User: What is the target?

Advisor: An IraD/Gp25-like domain-containing protein from Comamonadaceae, possibly just one domain of it.

User: And the site, for this antibody Fv?

Target: MMNVKTGRRLDYSAHISQSITDILTTPIGSRLMRRGYGSFIPQLIDQPMTDANILRLQAATAQAIMKHEPRTRLTRAALAFDASGRAVMQIERKDRGQASTRRQNISIQPGAGT

Starting Fv: VH: QVQLQQSDAELVKPGASVKISCKASGYTFTKHWMHWAKQKPEQGLEWIGYIDPKNGYAKYNEKFKGKATLTADKSSSTAYMQLNSLTSEDSAVYFCKRQDQPHWGQGTTLTVSS VL: DIQMTQSPASLSVSVGETVTITCRASENVFDFLAWYQQKQGKSPQLLVYAADELEDGVPSRFSGSGSGTQYSLKINSLQSEDFGSYYCQHYRNFRYTFGGGTRLEIK

Predicted starting complex, target first:
């Protein structure tokens, strides 16, 4: 792997970002070798977007990251539609060994079946 | 070509109710939320609420709970806003708007006059 | 509810000038912030979303910036068609609040 110092930090951060995206978009029970892996977000996003469901989505995000991605911790989360009409979870996280927080957008739109 | 065609201007007496329509064409009505906004002369825009036509769930700005009722008719691809117990404070231009691209209806002027 | 405070309320400027309009949120809106332009008698038109993303077809003289609770719309080299009203709107957590608006008038 070719590295400049910035490139190594991007590889670390990019791996965490990829992991978080996979965790949040994987339905719990859908991985044969890791049935506890994933989140409830795929199920919750199909329900009406009540204030209670928004809170459940934020809590599910925090719980899934805490359980499955130990290299980071969630500091904030928010939801919105982007310009294309897709639901986006925006998180702020603090990665281990990094001085500042990092922002990540995750598309949590329902997949197949709609 | 997405189009949102709103019903004609209304002149109504205080205490009455009115139902403003927003007929959608050029897209799949049930795949996009519909928003409503109010604009009084010399005043800014106020968000009233949205409806998800797929499931009928509506979310309201707290200021409009009890004043506005949002519905959607899938068969006619038409969203509706009913305003109850009209007063002169309800005189305004009302807009429908699709969530994901900034497609606005042309506006419906409501005049509440004795 | 997240409050949006927009300033100035009105601005009188000449063609060719550069203007900046600001919007302050009472809470972090996570860059879920849009800017709209409205000309008299017309529906609002989206200029910027996600704080700094220009909508397709919007001239590059418009730019959005900011983060957290502080956001700005900048119009470089103002053109005659830019006069009208401007509104910010947050859309965090599927709740929506417009700022009070800024009327941009010819000096």
């Amino acid at each position: 792997m070719m590295n400049v110092k910035t490139g190594r930090r991007l590889d670390y951060s990019a791996h965490i970002s990829q992991s978080i995206t996979d965790i949040l978009t994987t339905p719990i029970g859908s991985r044969l070798m890791r049935r506890g892996y994933g989140s409830f977000i795929p199920q919750l996003i199909d329900q009406p977007m009540t204030d209670a469901n928004i809170l459940r989505l934020q809590a599910a995000t925090a719980q899934a990251i805490m359980k499955h991605e130990p290299r980071t911790r969630l500091t904030r989360a928010a939801l919105a539609f982007d310009a294309s009409g897709r639901a986006v979870m925006q998180i702020e996280r603090k990665d281990r060994g990094q001085a500042s927080t990092r922002r990540q957008n995750i598309s949590i739109q329902p997949g197949a079946g709609t | 070509q997405v189009q949102l065609q709103q019903s004609d201007a209304e002149l109504v007496k205080p205490g009455a109710s009115v139902k403003i329509s927003c007929k959608a064409s050029g897209y799949t009505f049930t795949k996009h939320w519909m928003h409503w906004a109010k604009q009084k002369p010399e005043q800014g825009l106020e968000w009233i609420g949205y409806i998800d036509p797929k499931n009928g769930y509506a979310k309201y700005n707290e200021k409009f709970k009890g004043k506005a009722t949002l519905t959607a008719d899938k068969s006619s691809s038409t969203a509706y806003m009913q305003l109850n117990s009209l007063t002169s404070e309800d005189s305004a231009v009302y807009f429908c708007k699709r969530q994901d691209q900034p497609h606005w209806g042309q506006g419906t002027t409501l005049t509440v006059s004795s | 509810d997240i409050q949006m405070t927009q300033s100035p309320a009105s601005l009188s400027v000449s063609v060719g000038e550069t203007v900046t309009i600001t919007c302050r949120a009472s809470e972090n809106v996570f860059d879920f912030l849009a800017w709209y332009q409205q000309k008299q008698g017309k529906s609002p038109q989206l200029l910027v979303y996600a704080a700094d993303e220009l909508e397709d077809g919007v001239p590059s003289r418009f730019s959005g910036s900011g983060s957290g609770t502080q956001y700005s719309l900048k119009i470089n080299s103002l053109q005659s068609e830019d006069f009208g009203s401007y509104y910010c709107q947050h859309y965090r957590n599927f709740r929506y609040t417009f700022g009070g608006g800024t009327r941009l008038e010819i000096k």

Advisor: It spans the target's Pro48 to Thr50 loop, the helix carrying Asp51 and Ile54, and the strands around Leu79 and Phe81. Numbering is sequential along each chain. The structures are modeled, so every binding effect is a prediction, not a measurement. Each mutant is compared with the template, the best design so far.

User: Heavy-chain Lys59 forms a salt bridge with target Asp51. Briefly: asparagine in its place, and binding?

Advisor: No real effect is predicted, so the template stays. Asn59 makes no steady contact, suggesting the bridge is dispensable.

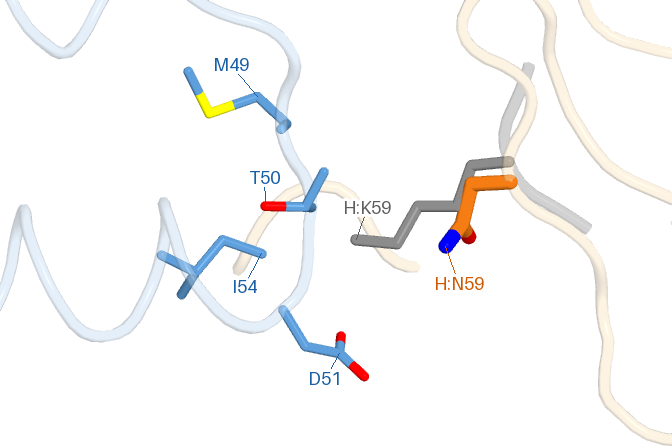
Asparagine (orange) in place of heavy-chain Lys59 (gray), with target Met49, Asp51 and Ile54 (blue). These views use one predicted model apiece and draw its polar contacts as dashes; only those that persist from model to model count as bonds in the text.

User: Heavy-chain Tyr57 rests on target Pro48, Met49 and Thr50. How would binding shift with aspartate there?

Advisor: It would likely weaken greatly. No reliable pose emerges. A short, charged side chain probably cannot cover this largely nonpolar loop.

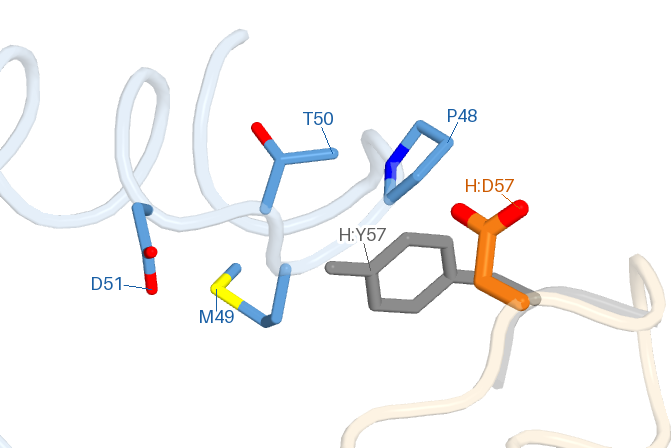
Aspartate in place of heavy-chain Tyr57, with target Pro48 through Asp51.

User: Heavy-chain His32 has no steady contact, and heavy-chain Asn55 grazes target Pro48. Does tyrosine in place of each strengthen binding?

Advisor: Yes, in the prediction, and this becomes the template. Tyr55 lies against target Gln47 and Pro48 and hydrogen-bonds to Asp46, while Tyr32 reaches target Ala112 and Gly113. Heavy-chain Lys54 also gains a salt bridge with target Asp46. The longer side chains plausibly widen the interface, though neither is tested alone.

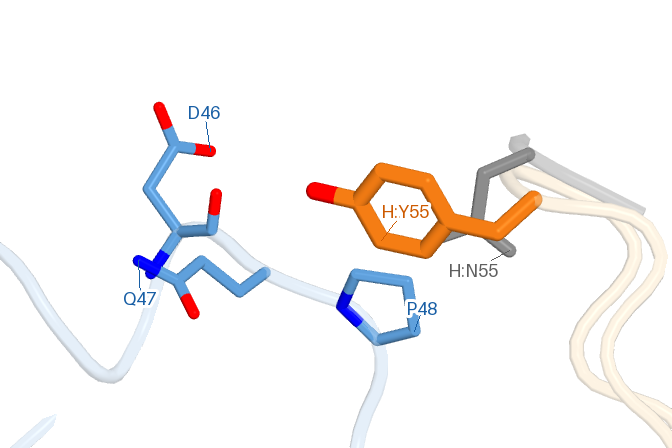
Tyrosine in place of heavy-chain Asn55, with target Asp46, Gln47 and Pro48.

User: Light-chain Asn93 touches target Ile54 and hydrogen-bonds to Leu79's backbone. What about lysine there, plus threonine in place of heavy-chain Lys54, the partner of target Asp46?

Advisor: Predicted binding is badly impaired, with no trustworthy pose. Lysine may fit poorly against the strand, and threonine cannot form a salt bridge. Either could be responsible.

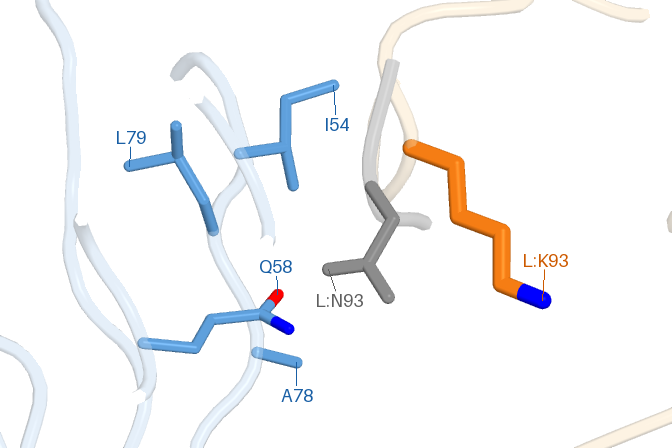
Lysine in place of light-chain Asn93, with target Ile54, Gln58, Ala78 and Leu79.

User: Light-chain Asp31 pairs with target Arg103, and light-chain Phe32 covers target Ala78 through Ala80 and Gln90. How would binding shift with histidine in place of Asp31 and arginine in place of Phe32?

Advisor: It would probably weaken sharply, and again the pose is uncertain. Removing a negative charge and adding a positive one near target Arg103 may be unfavorable, as may placing arginine on nonpolar residues.

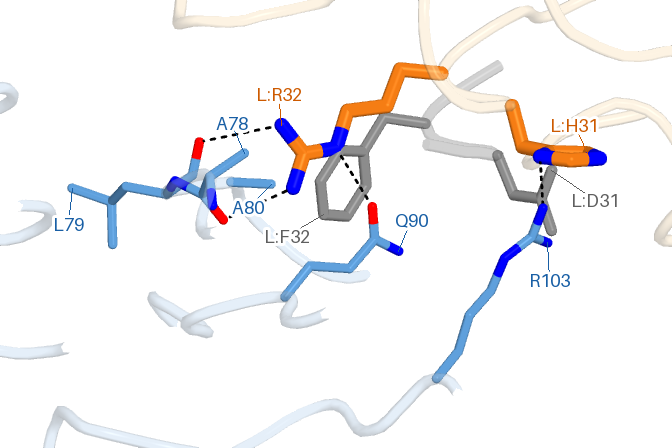
Histidine and arginine in place of light-chain Asp31 and Phe32, with target Ala78, Ala80, Gln90 and Arg103.

User: Neither heavy-chain Pro102 nor light-chain Glu55 has a steady contact. Does tyrosine in place of Pro102, with alanine in place of Glu55, strengthen binding?

Advisor: Yes, modeled binding strengthens, and both mutations join the template. Heavy-chain Tyr102 and Gln101 now pack against target Ala83, while light-chain Ala55 stays out of contact. Covering Ala83 may help, but an indirect benefit from the alanine is also possible.

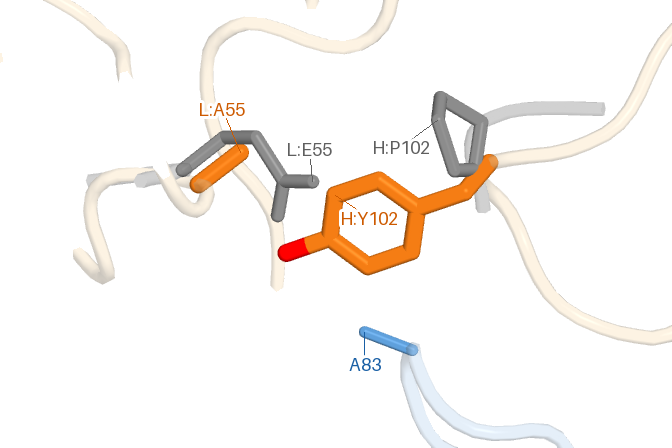
Tyrosine in place of heavy-chain Pro102 and alanine in place of light-chain Glu55, with target Ala83.

User: Light-chain Arg92 only brushes target Ala78 and Leu79. Briefly: asparagine there, and binding?

Advisor: It is predicted to improve, so Asn92 is carried forward. Contact remains faint, and light-chain Arg95 loses its salt bridge with target Asp51, so contacts don't explain the gain. Perhaps shedding positive charge near target Arg76 helps.

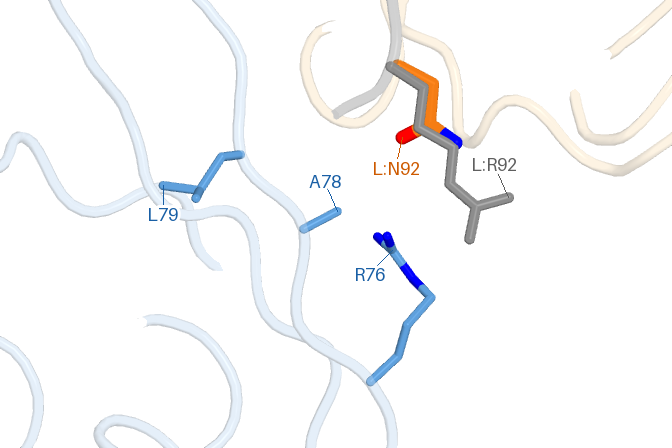
Asparagine in place of light-chain Arg92, with target Arg76, Ala78 and Leu79.

User: Heavy-chain Tyr102 touches target Ala83, and light-chain Tyr91 touches target Ala80. How would binding shift with phenylalanine in place of both?

Advisor: It would likely weaken greatly. Both rings keep their contacts, and Phe91 adds target Phe81. Elsewhere the light chain gains polar contacts, while heavy-chain Tyr55 and Gln99 lose hydrogen bonds. One or both missing hydroxyls may help position the loops.

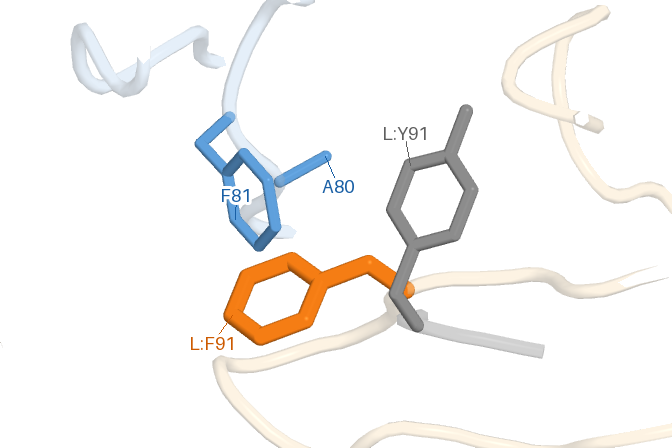
Phenylalanine in place of light-chain Tyr91, with target Ala80 and Phe81.

User: In the light chain, Asp31 pairs with target Arg103 and framework Tyr49 touches target Ala83. Does asparagine in place of Asp31, with aspartate in place of Tyr49, strengthen binding?

Advisor: No, predicted binding stays roughly level, and the template stands. Asn31 hydrogen-bonds to target Arg103, while Asp49 still touches Ala83 and bonds to its backbone. These contacts apparently make adequate substitutes.

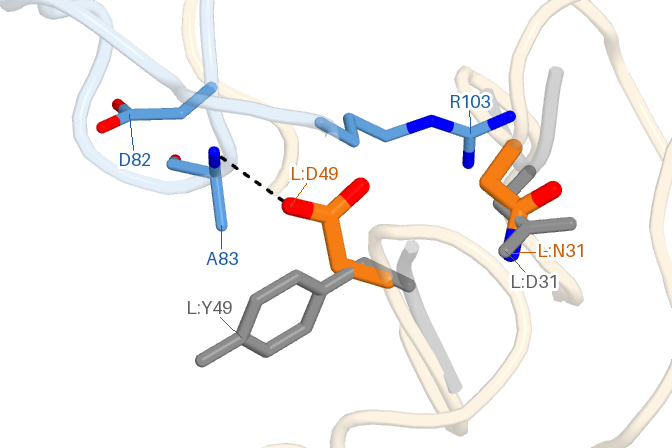
Asparagine and aspartate in place of light-chain Asp31 and Tyr49, with target Asp82, Ala83 and Arg103.

User: Heavy-chain Tyr57 spans target Pro48 to Thr50. Briefly: isoleucine there, and binding?

Advisor: The model says it is impaired. Ile57 reaches only target Pro48, and heavy-chain Tyr50, Lys54 and Tyr55 lose polar contacts. Hydrophobicity alone seems insufficient without the broad ring.

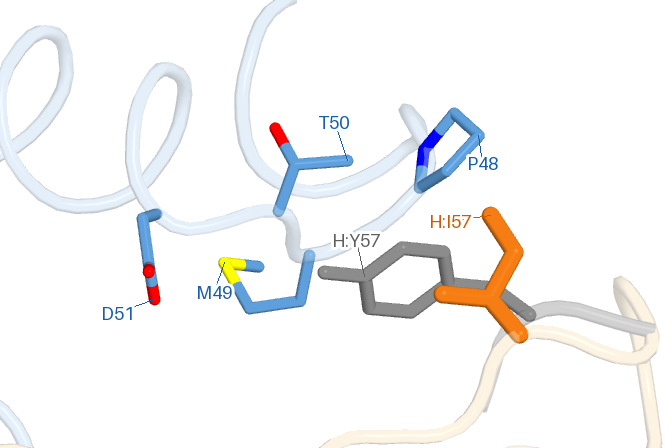
Isoleucine in place of heavy-chain Tyr57, with target Pro48 through Asp51.

User: In the light chain, Phe32 sits on target Ala80 and Gln90, and Asn92 grazes target Ala78 and Leu79. How would binding shift with tyrosine in place of Phe32 and tryptophan in place of Asn92?

Advisor: It would probably fall steeply. Tyr32 keeps those contacts and Trp92 packs against target Ala78, but light-chain Phe30 and Tyr91 and heavy-chain Tyr50 lose contacts. The added bulk may displace neighboring residues.

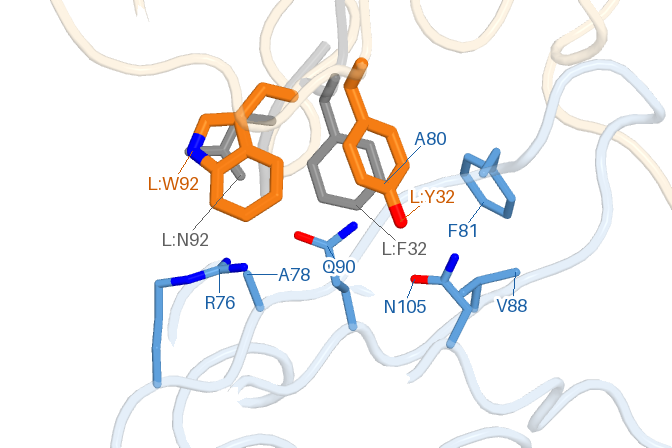
Tyrosine and tryptophan in place of light-chain Phe32 and Asn92, with target Ala78, Ala80 and Gln90.

User: Light-chain Phe94 nestles among target Met49, Ile54, Leu79, Ala80 and Phe81. Does alanine there strengthen binding?

Advisor: No, predicted binding gets weaker. The backbone hydrogen bond to target Leu79 survives and light-chain Arg95 regains target Asp51, but the packing disappears. A methyl group probably leaves this hydrophobic patch unfilled.

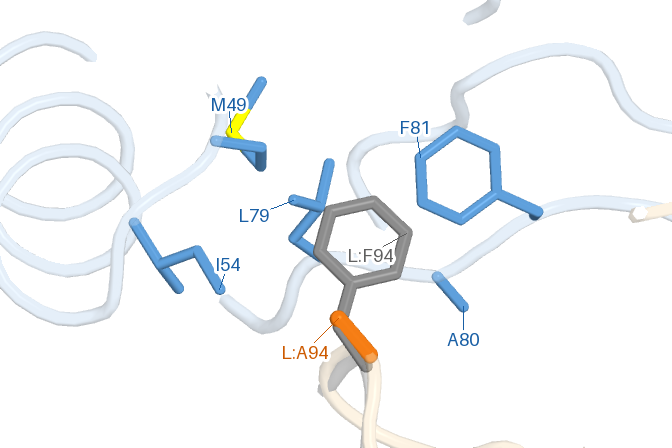
Alanine in place of light-chain Phe94, with target Met49, Ile54, Leu79 and Phe81.

User: Heavy-chain Lys59 pairs with target Asp51, and light-chain Phe32 covers target Ala80 and Gln90. What about proline in place of Lys59 and valine in place of Phe32?

Advisor: A large loss of binding is predicted. Pro59 has no steady contact, and Val32 hardly reaches the target. Since asparagine drops the same salt bridge harmlessly, valine's short reach or backbone strain from proline is the likelier cause.

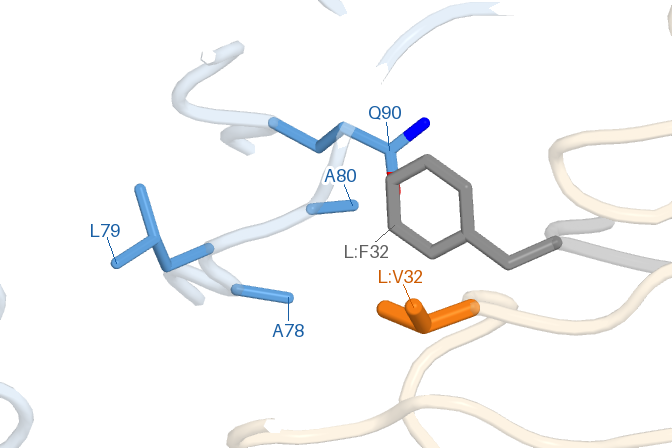
Valine in place of light-chain Phe32, with target Ala78 through Ala80 and Gln90.

User: In the heavy chain, Trp33 contacts target Met49 and Phe81, and Tyr57 covers target Pro48 to Thr50. How would binding shift with tyrosine in place of Trp33 and leucine in place of Tyr57?

Advisor: It would likely weaken. Tyr33 keeps the packing and hydrogen-bonds to target Met49's backbone, but Leu57 touches only Pro48. That echoes isoleucine, making leucine the likelier culprit, though Tyr33 may contribute.

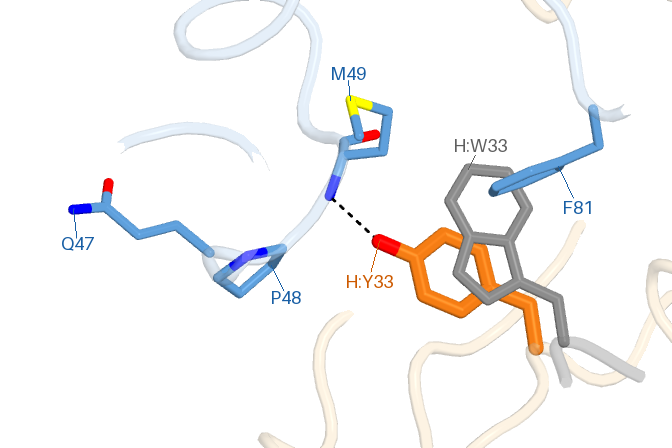
Tyrosine in place of heavy-chain Trp33, with target Pro48, Met49 and Phe81.

User: In the light chain, Phe32 meets target Ala80 and Gln90, and Phe94 fills the patch by target Met49 and Phe81. Does leucine in place of Phe32, with tryptophan in place of Phe94, strengthen binding?

Advisor: No, computed binding stays about the same, so neither is adopted. Both keep the original contacts, suggesting that other sizable hydrophobic side chains can serve here.

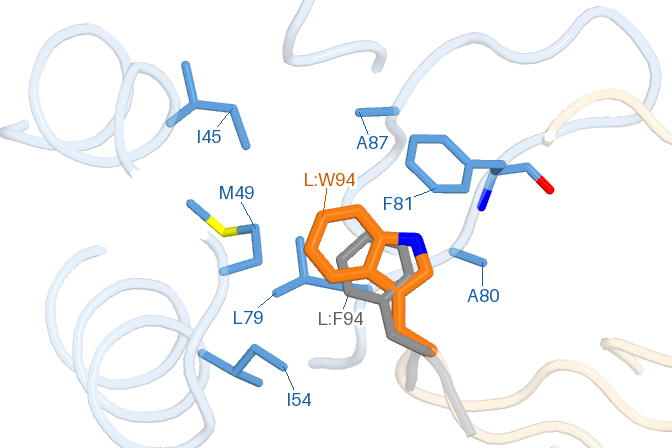
Tryptophan in place of light-chain Phe94, with target Met49, Ile54, Leu79 and Phe81.

User: Heavy-chain Gln101 touches target Ala83 and bonds to it backbone to backbone, while light-chain Phe30 lies on target Arg76 and Glu92. Briefly: leucine in place of Gln101, glutamine in place of Phe30, and binding?

Advisor: No real effect is expected, and the template stays. Leu101 preserves both interactions. Gln30 packs against target Arg76 and Ala78 and hydrogen-bonds to Gln90, which may offset losing the ring.

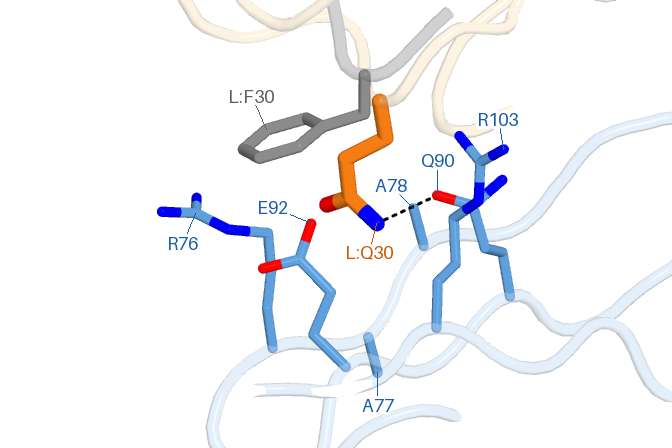
Glutamine in place of light-chain Phe30, with target Arg76, Ala78, Gln90 and Glu92.

User: In the light chain, Phe30 touches target Arg76 and Glu92, while Asn93 touches target Ala78 and hydrogen-bonds to Gln58 and Leu79's backbone. How would binding shift with tyrosine in place of Phe30 and proline in place of Asn93?

Advisor: It would probably weaken. Tyr30 lies against target Arg76 and Arg103. Pro93 packs on target Ala80 and Phe81 but loses the hydrogen bonds, and heavy-chain contacts also slip. Proline lacks both a backbone NH and a polar side chain, a plausible cause, though it is not tested alone.

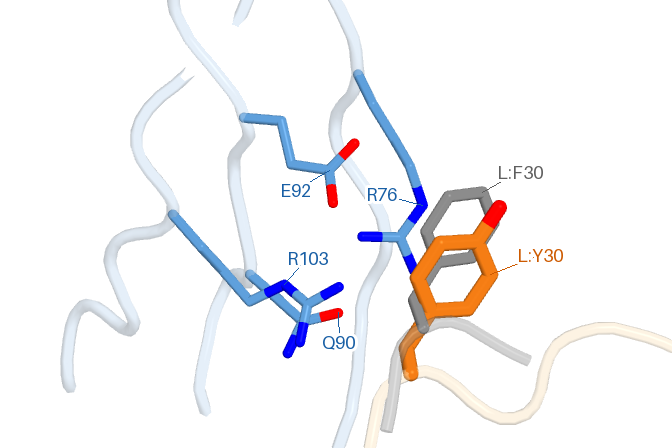
Tyrosine in place of light-chain Phe30, with target Arg76, Gln90, Glu92 and Arg103.

User: Which design is best overall?

Advisor: The one with heavy-chain Tyr32, Tyr55 and Tyr102 and light-chain Ala55 and Asn92. It is predicted to bind far better than the start.

Final Fv: VH: QVQLQQSDAELVKPGASVKISCKASGYTFTKYWMHWAKQKPEQGLEWIGYIDPKYGYAKYNEKFKGKATLTADKSSSTAYMQLNSLTSEDSAVYFCKRQDQYHWGQGTTLTVSS VL: DIQMTQSPASLSVSVGETVTITCRASENVFDFLAWYQQKQGKSPQLLVYAADELADGVPSRFSGSGSGTQYSLKINSLQSEDFGSYYCQHYNNFRYTFGGGTRLEIK

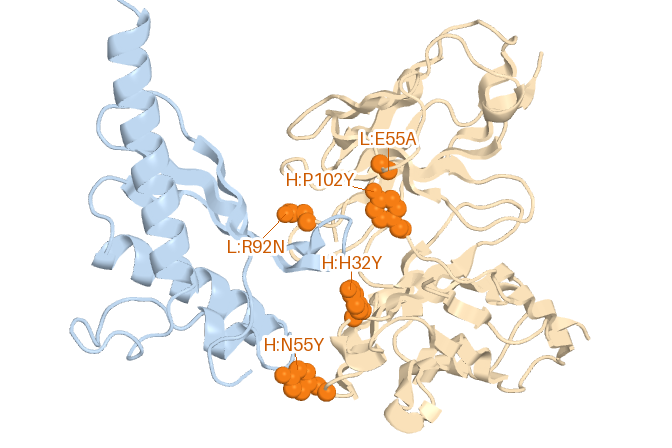
The final complex, target pale blue and binder pale orange, with mutated side chains as orange spheres.

User: What does this target want from a binder?

Advisor: The predictions favor a large aromatic at light-chain 94, against target Met49, Ile54 and Phe81, and tyrosine at heavy-chain 57 over the target's Pro48 loop. Evidence from paired mutations also favors tyrosine at heavy-chain 55 and 102 and light-chain 91, phenylalanine or leucine at light-chain 32, and asparagine at light-chain 93 to bond with the target's Leu79 backbone. The salt bridges to target Asp51 and Arg103 look replaceable.

They argue against aspartate or aliphatic residues at heavy-chain 57, alanine at light-chain 94, and arginine at light-chain 92, where asparagine fares better. Less certainly, avoid tryptophan at light-chain 92, lysine or proline at light-chain 93, and arginine, valine or tyrosine at light-chain 32.